Antibody Fv designs against a ParB/Sulfiredoxin domain-containing protein

A tryptophan in a surface loop, with an aspartate beside it, marked this site on the ParB/Sulfiredoxin domain-containing protein from Candidatus Shapirobacteria. All structures were predicted, and each effect came from comparing computed interfaces rather than from measurement.

Target sequence: MTERMVKLDKNVIFPTGYPRKESSINVGRVTRLEDLSLWDIMVDDIDGLLFVFEGNHRVGRALELAEGQEIPLDVERVSFQRKAEILAFQDKMANNGIRNYPDFIQRMQQLRKEK

Starting Fv: VH: QVQLVQSGAEVKKPGSSVKVSCKASGYTFTDHSINWVRQAPGQGLEWMGRISIVTGKADYNGKFKGRVTITADKSTSTAYMELSSLRSEDTAVYYCARAEGRISGFAYWGQGTLVTVSS VL: DIVMTQTPLSLPVTPGEPASISCRSSKSLDYGDDHIFLYWYLQKPGQSPQLLIYQVSNRYSGVPDRFSGSGSGTDFTLKISRVEAEDVGVYYCAQKVLSRITFGGGTKVEIK

Co-folded model of the target and the binder:
């Protein structure tokens, strides 16, 4: 796993979990990219597509604030077994309405508004 | 064969500063952040902060913010921790450490640098 | 800041017997992150710390299987199924919630 500067791009970076309310509220308090903690955000690289292992909500917030800017990510190439697990989980998430970061971000925004 | 080799022991007077070096080898220096942890005699471990080599950005434990400066020199693969306004309580062994991939725990540690602060 | 409290502070053991070390956090460790980053380190006399356990229960490379970690929420445990003479030293838990790192106060394991 190596730290790289990676362009924030909704077509390249994908979430690997469902938004949680408390996490969605917490990152929503940050209004500028420079104020967002970018430490220890970890992704799996599958054929040039980046799947978030750690930092799903922070990446979603970074995409909201500053798509196109570069952020530091810890990037790891994955085994064939790990690749299959990630892609299977992605199919499950898609069947539950979260296909990509636009869907993830919309759900985060919804969760921030719930009472 | 990742190695972190630190500078030698130092004896300092109260009010002065110390700068400890940590030379990294066996990996590409810009690929990983360097962390600093200290240990007073007979006491536990205390995280001081870290530096991202690729960004040059440092992050500090709030207890030390204002007295600690963490830097790196890419050309020599060396990280530095400078602690200013030294007090007797700063007498400790100072370690540099590096995380290991997704594990993210500190798998690689320097040998430690004893800094003694005495009047 | 999350305070990590270890018990006991001192643990005299007879070789071949089990040992158990507790680590309690002042706040749940799954707050804000996708994973629980809880670690166990061993510092043998005169040495730098060495990583034993990461992410609560995973043994680092080369760590004997007599070491096991468990827990969730605020309560975490390191177990040594049969203590050996080489296991002497100070054990530290550590956490990294939202990339902020704190260590427990340590548990000294020694042969009685």

Numbering is sequential along each chain. Binder residues are labelled heavy or light, and all others belong to the target.

Round 1 combined heavy Ser33Phe in CDR-H1 with heavy Ser52Asn in CDR-H2 and was predicted to be deleterious. Both serines had hydrogen-bonded to target Glu3. The phenylalanine only grazed it, while the asparagine kept its bond but stopped packing against Trp39. Heavy Asp31 also lost its backbone bond to Glu3, suggesting a looser hold on that strand. The starting Fv remained the parent sequence.

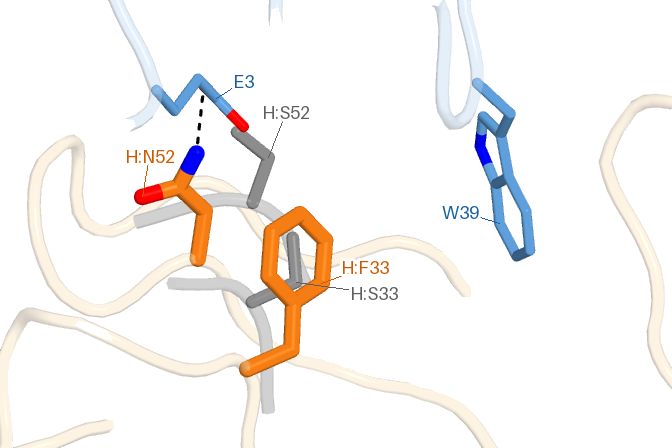
Heavy Ser52Asn and Ser33Phe near target Glu3 and Trp39, with old side chains gray, new ones orange and target residues blue. Dashes in these pictures mark polar contacts in a single prediction; the discussion ignores those that don't recur across predictions.

Round 2, heavy Arg102Lys in CDR-H3, was expected to help and was carried forward. Like arginine, lysine formed salt bridges with Asp44 and Glu76, lay against Phe53 and sat near the like charge of Arg82. It also packed against Met1 and Met42, so its slimmer tip may have better suited this mixture of acidic and hydrophobic groups.

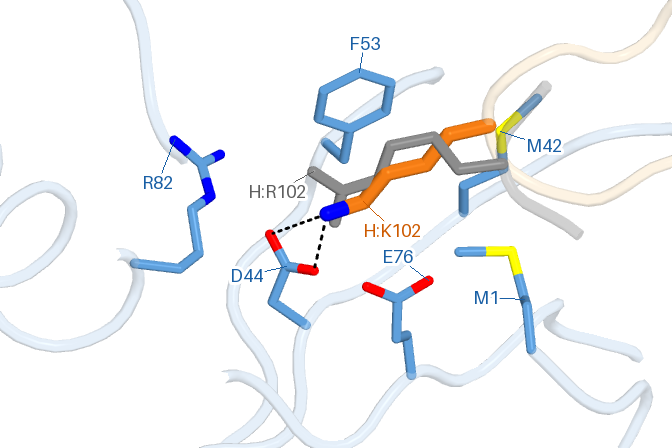
Heavy Arg102Lys among target Met1, Met42, Asp44, Phe53, Glu76 and Arg82.

In round 3, light Gly32Tyr and light Asp33Leu in CDR-L1 were expected to hurt, and the pair was dropped. The tyrosine gained packing against Glu22, Ser23 and Asn26. The leucine rested on Glu54 and removed a charge repulsion there, but forfeited the aspartate's salt bridge to Arg58. A hydrocarbon may have been poorly suited to such charged surroundings, although neither replacement was tested alone.

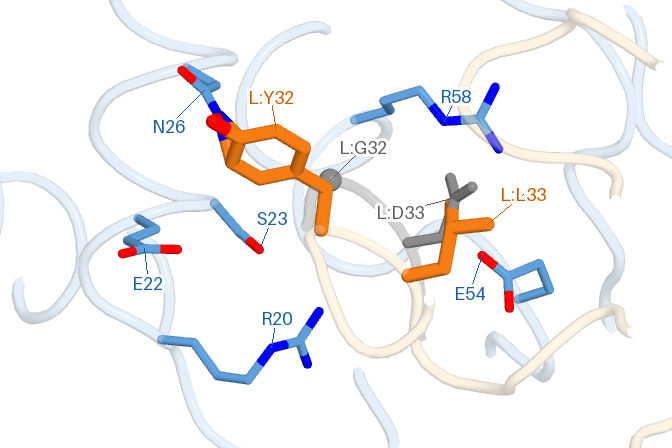
Light Asp33Leu and Gly32Tyr with target Arg20, Glu22, Ser23, Asn26, Glu54 and Arg58.

Round 4 brought together heavy Ala99Pro, light Gly32Tyr and light Phe37Tyr, a set predicted to be beneficial. Light Tyr32 spread across Ser23, Asn26, Val27 and Arg58, where glycine had offered only a backbone bond to Ser23. Light Tyr37 preserved the ring's packing on Glu54 and added a hydrogen bond, as a hydroxyl readily does with a carboxylate. Nearby, light Asp34 gained a salt bridge to Arg20. Heavy position 99, in CDR-H3, made no consistent target contact either way. The credit could not be divided, and all three entered the parent sequence.

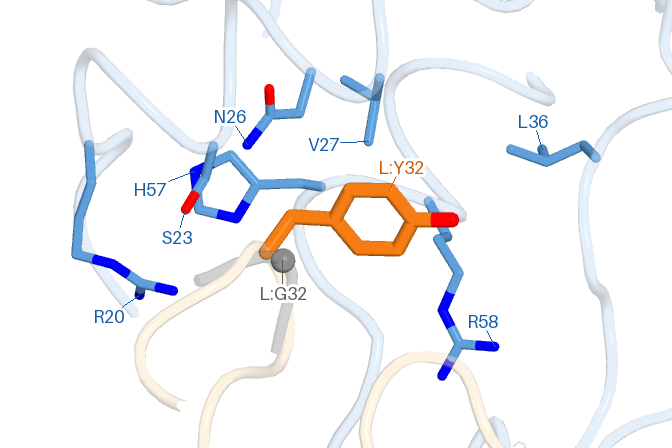
Light Gly32Tyr beside target Arg20, Ser23, Asn26, Val27 and Arg58.

Heavy Ile103Val and light Tyr31Asp, in round 5, were expected to help, and both were kept. Light Tyr31 had packed on Asn26 and bonded through its backbone to Ser23, whereas the aspartate merely brushed Arg20 and Ser23. Neither residue at heavy 103 steadily engaged the target. Light His35 gained a hydrogen bond to the Phe53 backbone, but packing was lost elsewhere, so the contacts did not readily explain the improvement.

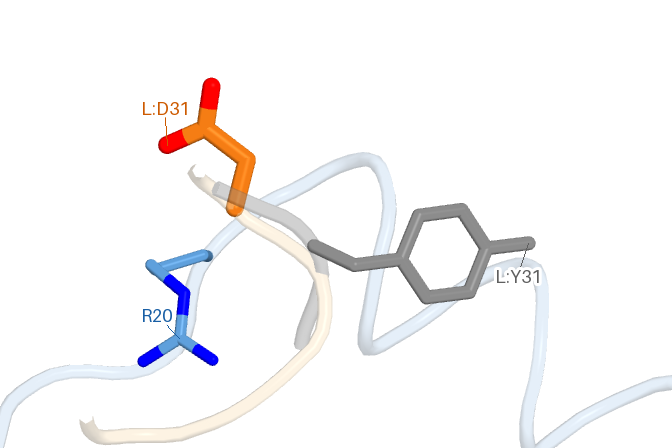
Light Tyr31Asp near target Arg20, with the old binder laid onto the new pose.

Round 6 tried heavy Ser52Gly, heavy Asp59Asn and light Asp31Glu and was predicted to be strongly deleterious. Glycine gave up the serine's bond to Glu3 and its packing on Trp39, while heavy Asn59 still lay against that tryptophan. Light Glu31 made backbone bonds to Ser23 and Asn26 but brought its negative charge close to Glu22. The salt bridge from heavy Lys102 to Glu76 also disappeared. The losses and the repulsion could all have contributed, and the parent sequence stood.

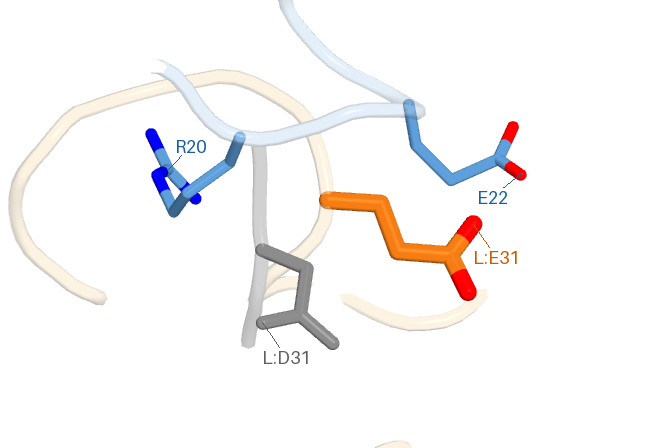
Light Asp31Glu with target Arg20 and Glu22.

In round 7, heavy Gly101Tyr with light Asp34Pro was expected to hurt badly and was discarded. The tyrosine found new packing on Met1 and Glu76. Light Asp34, however, had paired with Arg20 and hydrogen-bonded along Glu54, Gly55 and Asn56, and proline retained only a glancing contact with Arg20. Having neither a carboxylate nor a backbone NH to sustain that network, proline was the likelier cause.

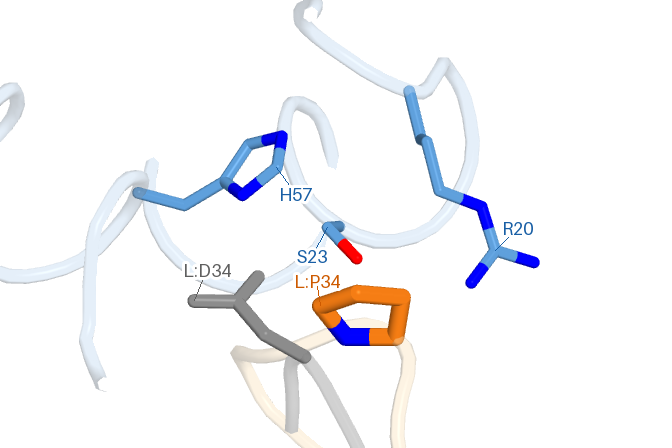
Light Asp34Pro near target Arg20, Ser23 and His57, with the old binder laid onto the new pose.

The replacements of round 8, heavy Arg50Asn, heavy Ser52Leu and light Ser99Pro, were predicted to be highly deleterious and were not kept. In the parent sequence, all three positions touched Trp39, heavy Arg50 formed a salt bridge with Asp40, and light Ser99 hydrogen-bonded to the same acid. The variant could not be placed reliably on the target, so disruption of that cluster was only an inference.

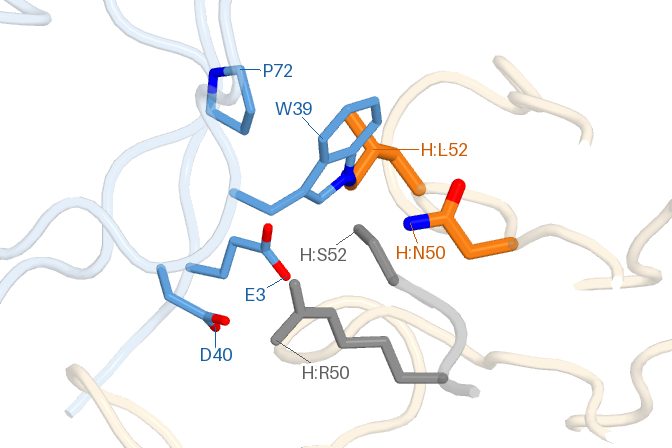
Heavy Ser52Leu and Arg50Asn with target Glu3, Trp39, Asp40 and Pro72.

Round 9 tested heavy Ser52Ile alone, and it was expected to hurt greatly. Isoleucine packed against Glu3, Trp39 and Pro72 but could not reproduce the serine's hydrogen bond to Glu3. Heavy Thr55 shifted from Pro72 to Met5, and heavy Lys102 lost its bridge to Glu76. Extra hydrophobic bulk apparently could not substitute for a small polar group, so serine stayed.

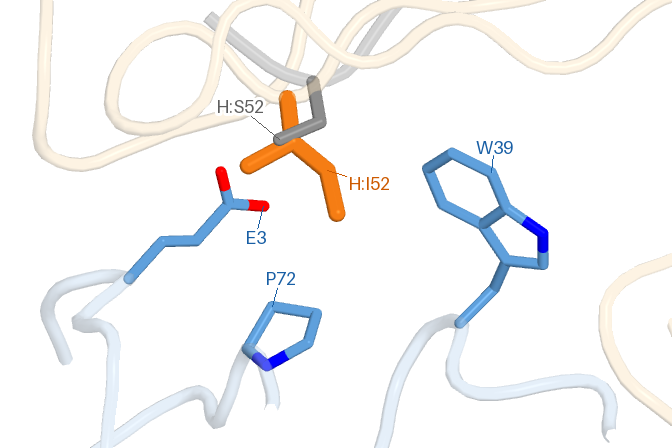
Heavy Ser52Ile beside target Glu3, Trp39 and Pro72.

Heavy Lys102Arg, a reversion made in round 10, was predicted to be strongly deleterious. Arginine kept the bridges to Asp44 and Glu76 and even added packing on Met42 and Glu76. The contacts therefore did not account for the penalty, but its direction agreed with round 2, and lysine was retained.

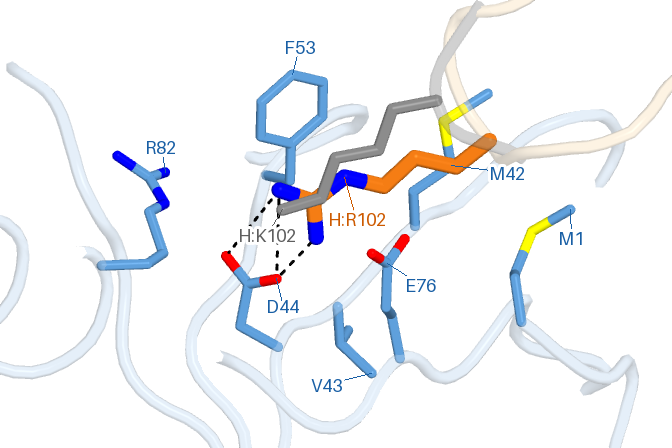
Heavy Lys102Arg among target Met1, Met42, Asp44, Phe53, Glu76 and Arg82.

Round 11 introduced light Asp33Glu, light Asp34Asn and light Tyr37Leu, which together were expected to hurt severely. Light Glu33 bridged to Arg58 but lost the backbone bond to Arg20. Neutral light Asn34 still bonded to Glu54 and Asn56, yet lacked the Arg20 salt bridge and the bonds to the Gly55 and Asn56 backbone. Light Leu37 scarcely reached Glu54, which tyrosine had both bonded to and packed against. Erosion of this polar network plausibly explained the result, and the set was dropped.

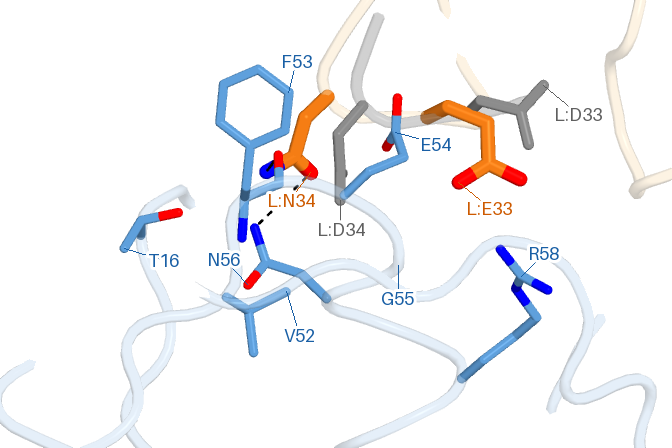
Light Asp34Asn and Asp33Glu with target Phe53, Glu54, Gly55, Asn56 and Arg58.

In round 12, heavy Asp31Val, heavy Thr55Ser and heavy Lys102Arg were predicted to be deleterious, leaving the parent sequence unchanged. Each preserved its predecessor's contacts: valine with Thr2 and the Glu3 backbone, serine with Pro72, and arginine with Met1, Asp44, Phe53 and Glu76. The contacts gave no clear cause, though round 10 pointed to the arginine. The penalty was smaller here, so the other replacements may have partly offset it.

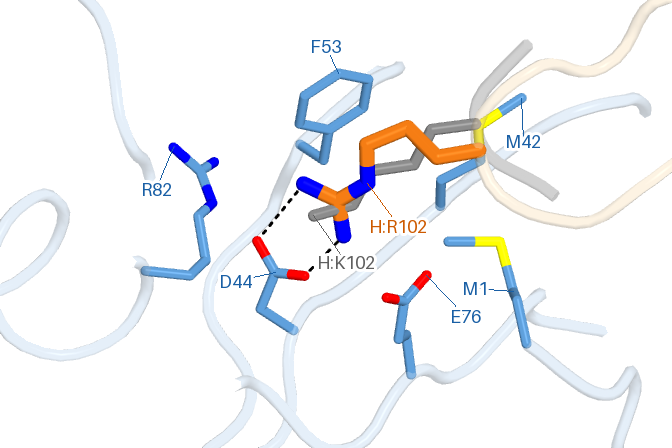
Heavy Lys102Arg with target Met1, Met42, Asp44, Phe53, Glu76 and Arg82.

Round 13 paired heavy Ser52Ala with light Tyr32Phe and was expected to hurt, so neither was adopted. Each removed a hydroxyl. In this background, either ring at light 32 only skimmed Arg20 and Ser23. Alanine maintained packing on Trp39 but lost the hydrogen bond to Glu3, making the serine hydroxyl the more probable source of the difference.

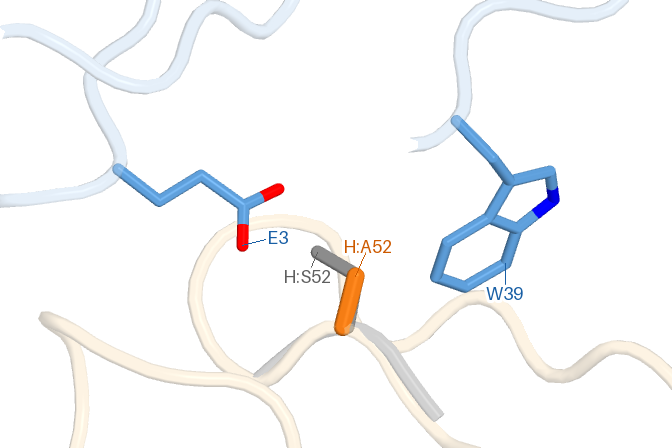
Heavy Ser52Ala near target Glu3 and Trp39.

Light Ser99Arg in CDR-L3, the sole replacement in round 14, was predicted to be highly deleterious and was set aside. Serine had hydrogen-bonded to Asp40 and the Trp39 backbone. Arginine instead stretched to the Glu34 backbone and lay along Asp35, Ser37 and Trp39. The bridges from heavy Arg50 to Asp40 and heavy Lys102 to Glu76 were lost, suggesting that the long side chain disturbed the wider interface.

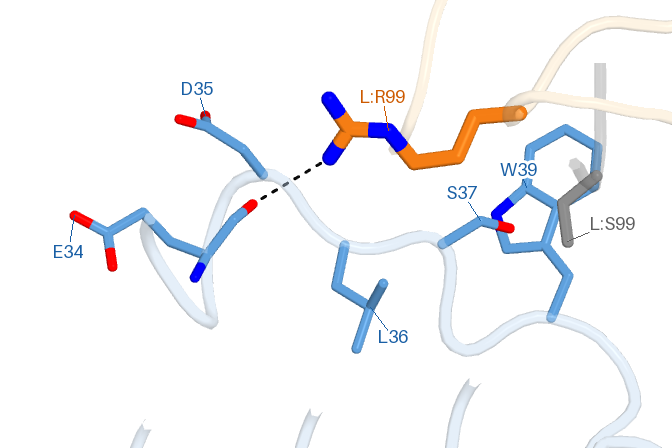
Light Ser99Arg with target Glu34, Asp35, Leu36, Ser37 and Trp39, with the old binder laid onto the new pose.

Round 15 isolated light Asp33Glu, which was expected to hurt and was not retained. Glutamate kept the backbone bond to Arg20 and gained a salt bridge to Arg58, but also packed against the like-charged Glu54. Leucine had packed there in round 3, so crowding Glu54 may have been unfavorable with either larger side chain.

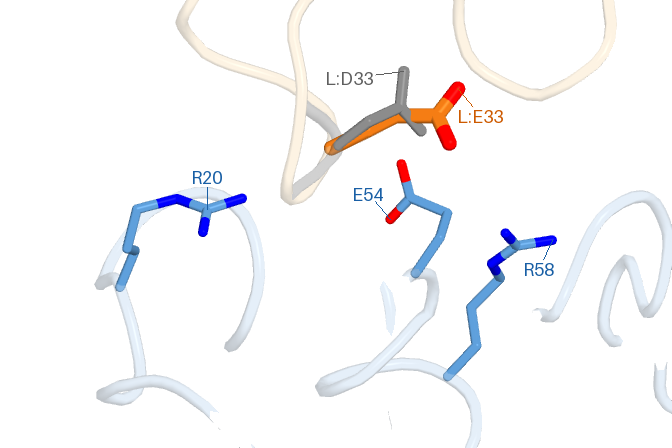
Light Asp33Glu beside target Arg20, Glu54 and Arg58.

The best design was the parent sequence established in round 5, predicted to be far better than the start. It carried heavy Ala99Pro, Arg102Lys and Ile103Val, together with light Tyr31Asp, Gly32Tyr and Phe37Tyr, and its interface was modelled with confidence.

Final Fv: VH: QVQLVQSGAEVKKPGSSVKVSCKASGYTFTDHSINWVRQAPGQGLEWMGRISIVTGKADYNGKFKGRVTITADKSTSTAYMELSSLRSEDTAVYYCARPEGKVSGFAYWGQGTLVTVSS VL: DIVMTQTPLSLPVTPGEPASISCRSSKSLDDYDDHIYLYWYLQKPGQSPQLLIYQVSNRYSGVPDRFSGSGSGTDFTLKISRVEAEDVGVYYCAQKVLSRITFGGGTKVEIK

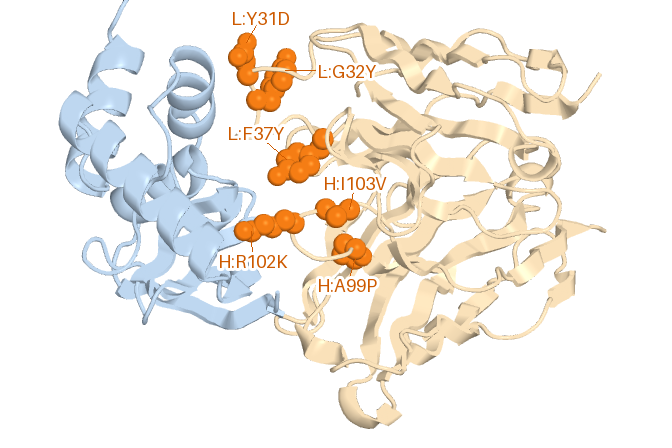
The whole final complex, with the target pale blue, the binder pale orange and side chains differing from the start as orange spheres.

On the heavy chain, the predictions favored lysine over arginine at position 102, facing Asp44 and Glu76, and a small hydrogen-bonding serine at position 52, between Glu3 and Trp39. Around Trp39 and Asp40 they favored light Ser99, alongside salt bridges from heavy Arg50 and the untested light Lys96. Along Arg20 and the stretch from Phe53 to Asn56, they favored short acidic side chains at light 33 and 34 and a tyrosine at light 37, although the evidence for the latter two positions came only from combined replacements. They argued against losing the hydroxyl at heavy 52, adding bulk there or at light 33 or 99, and removing the carboxylate at light 34. Added packing was generally a poor predicted trade for these polar contacts.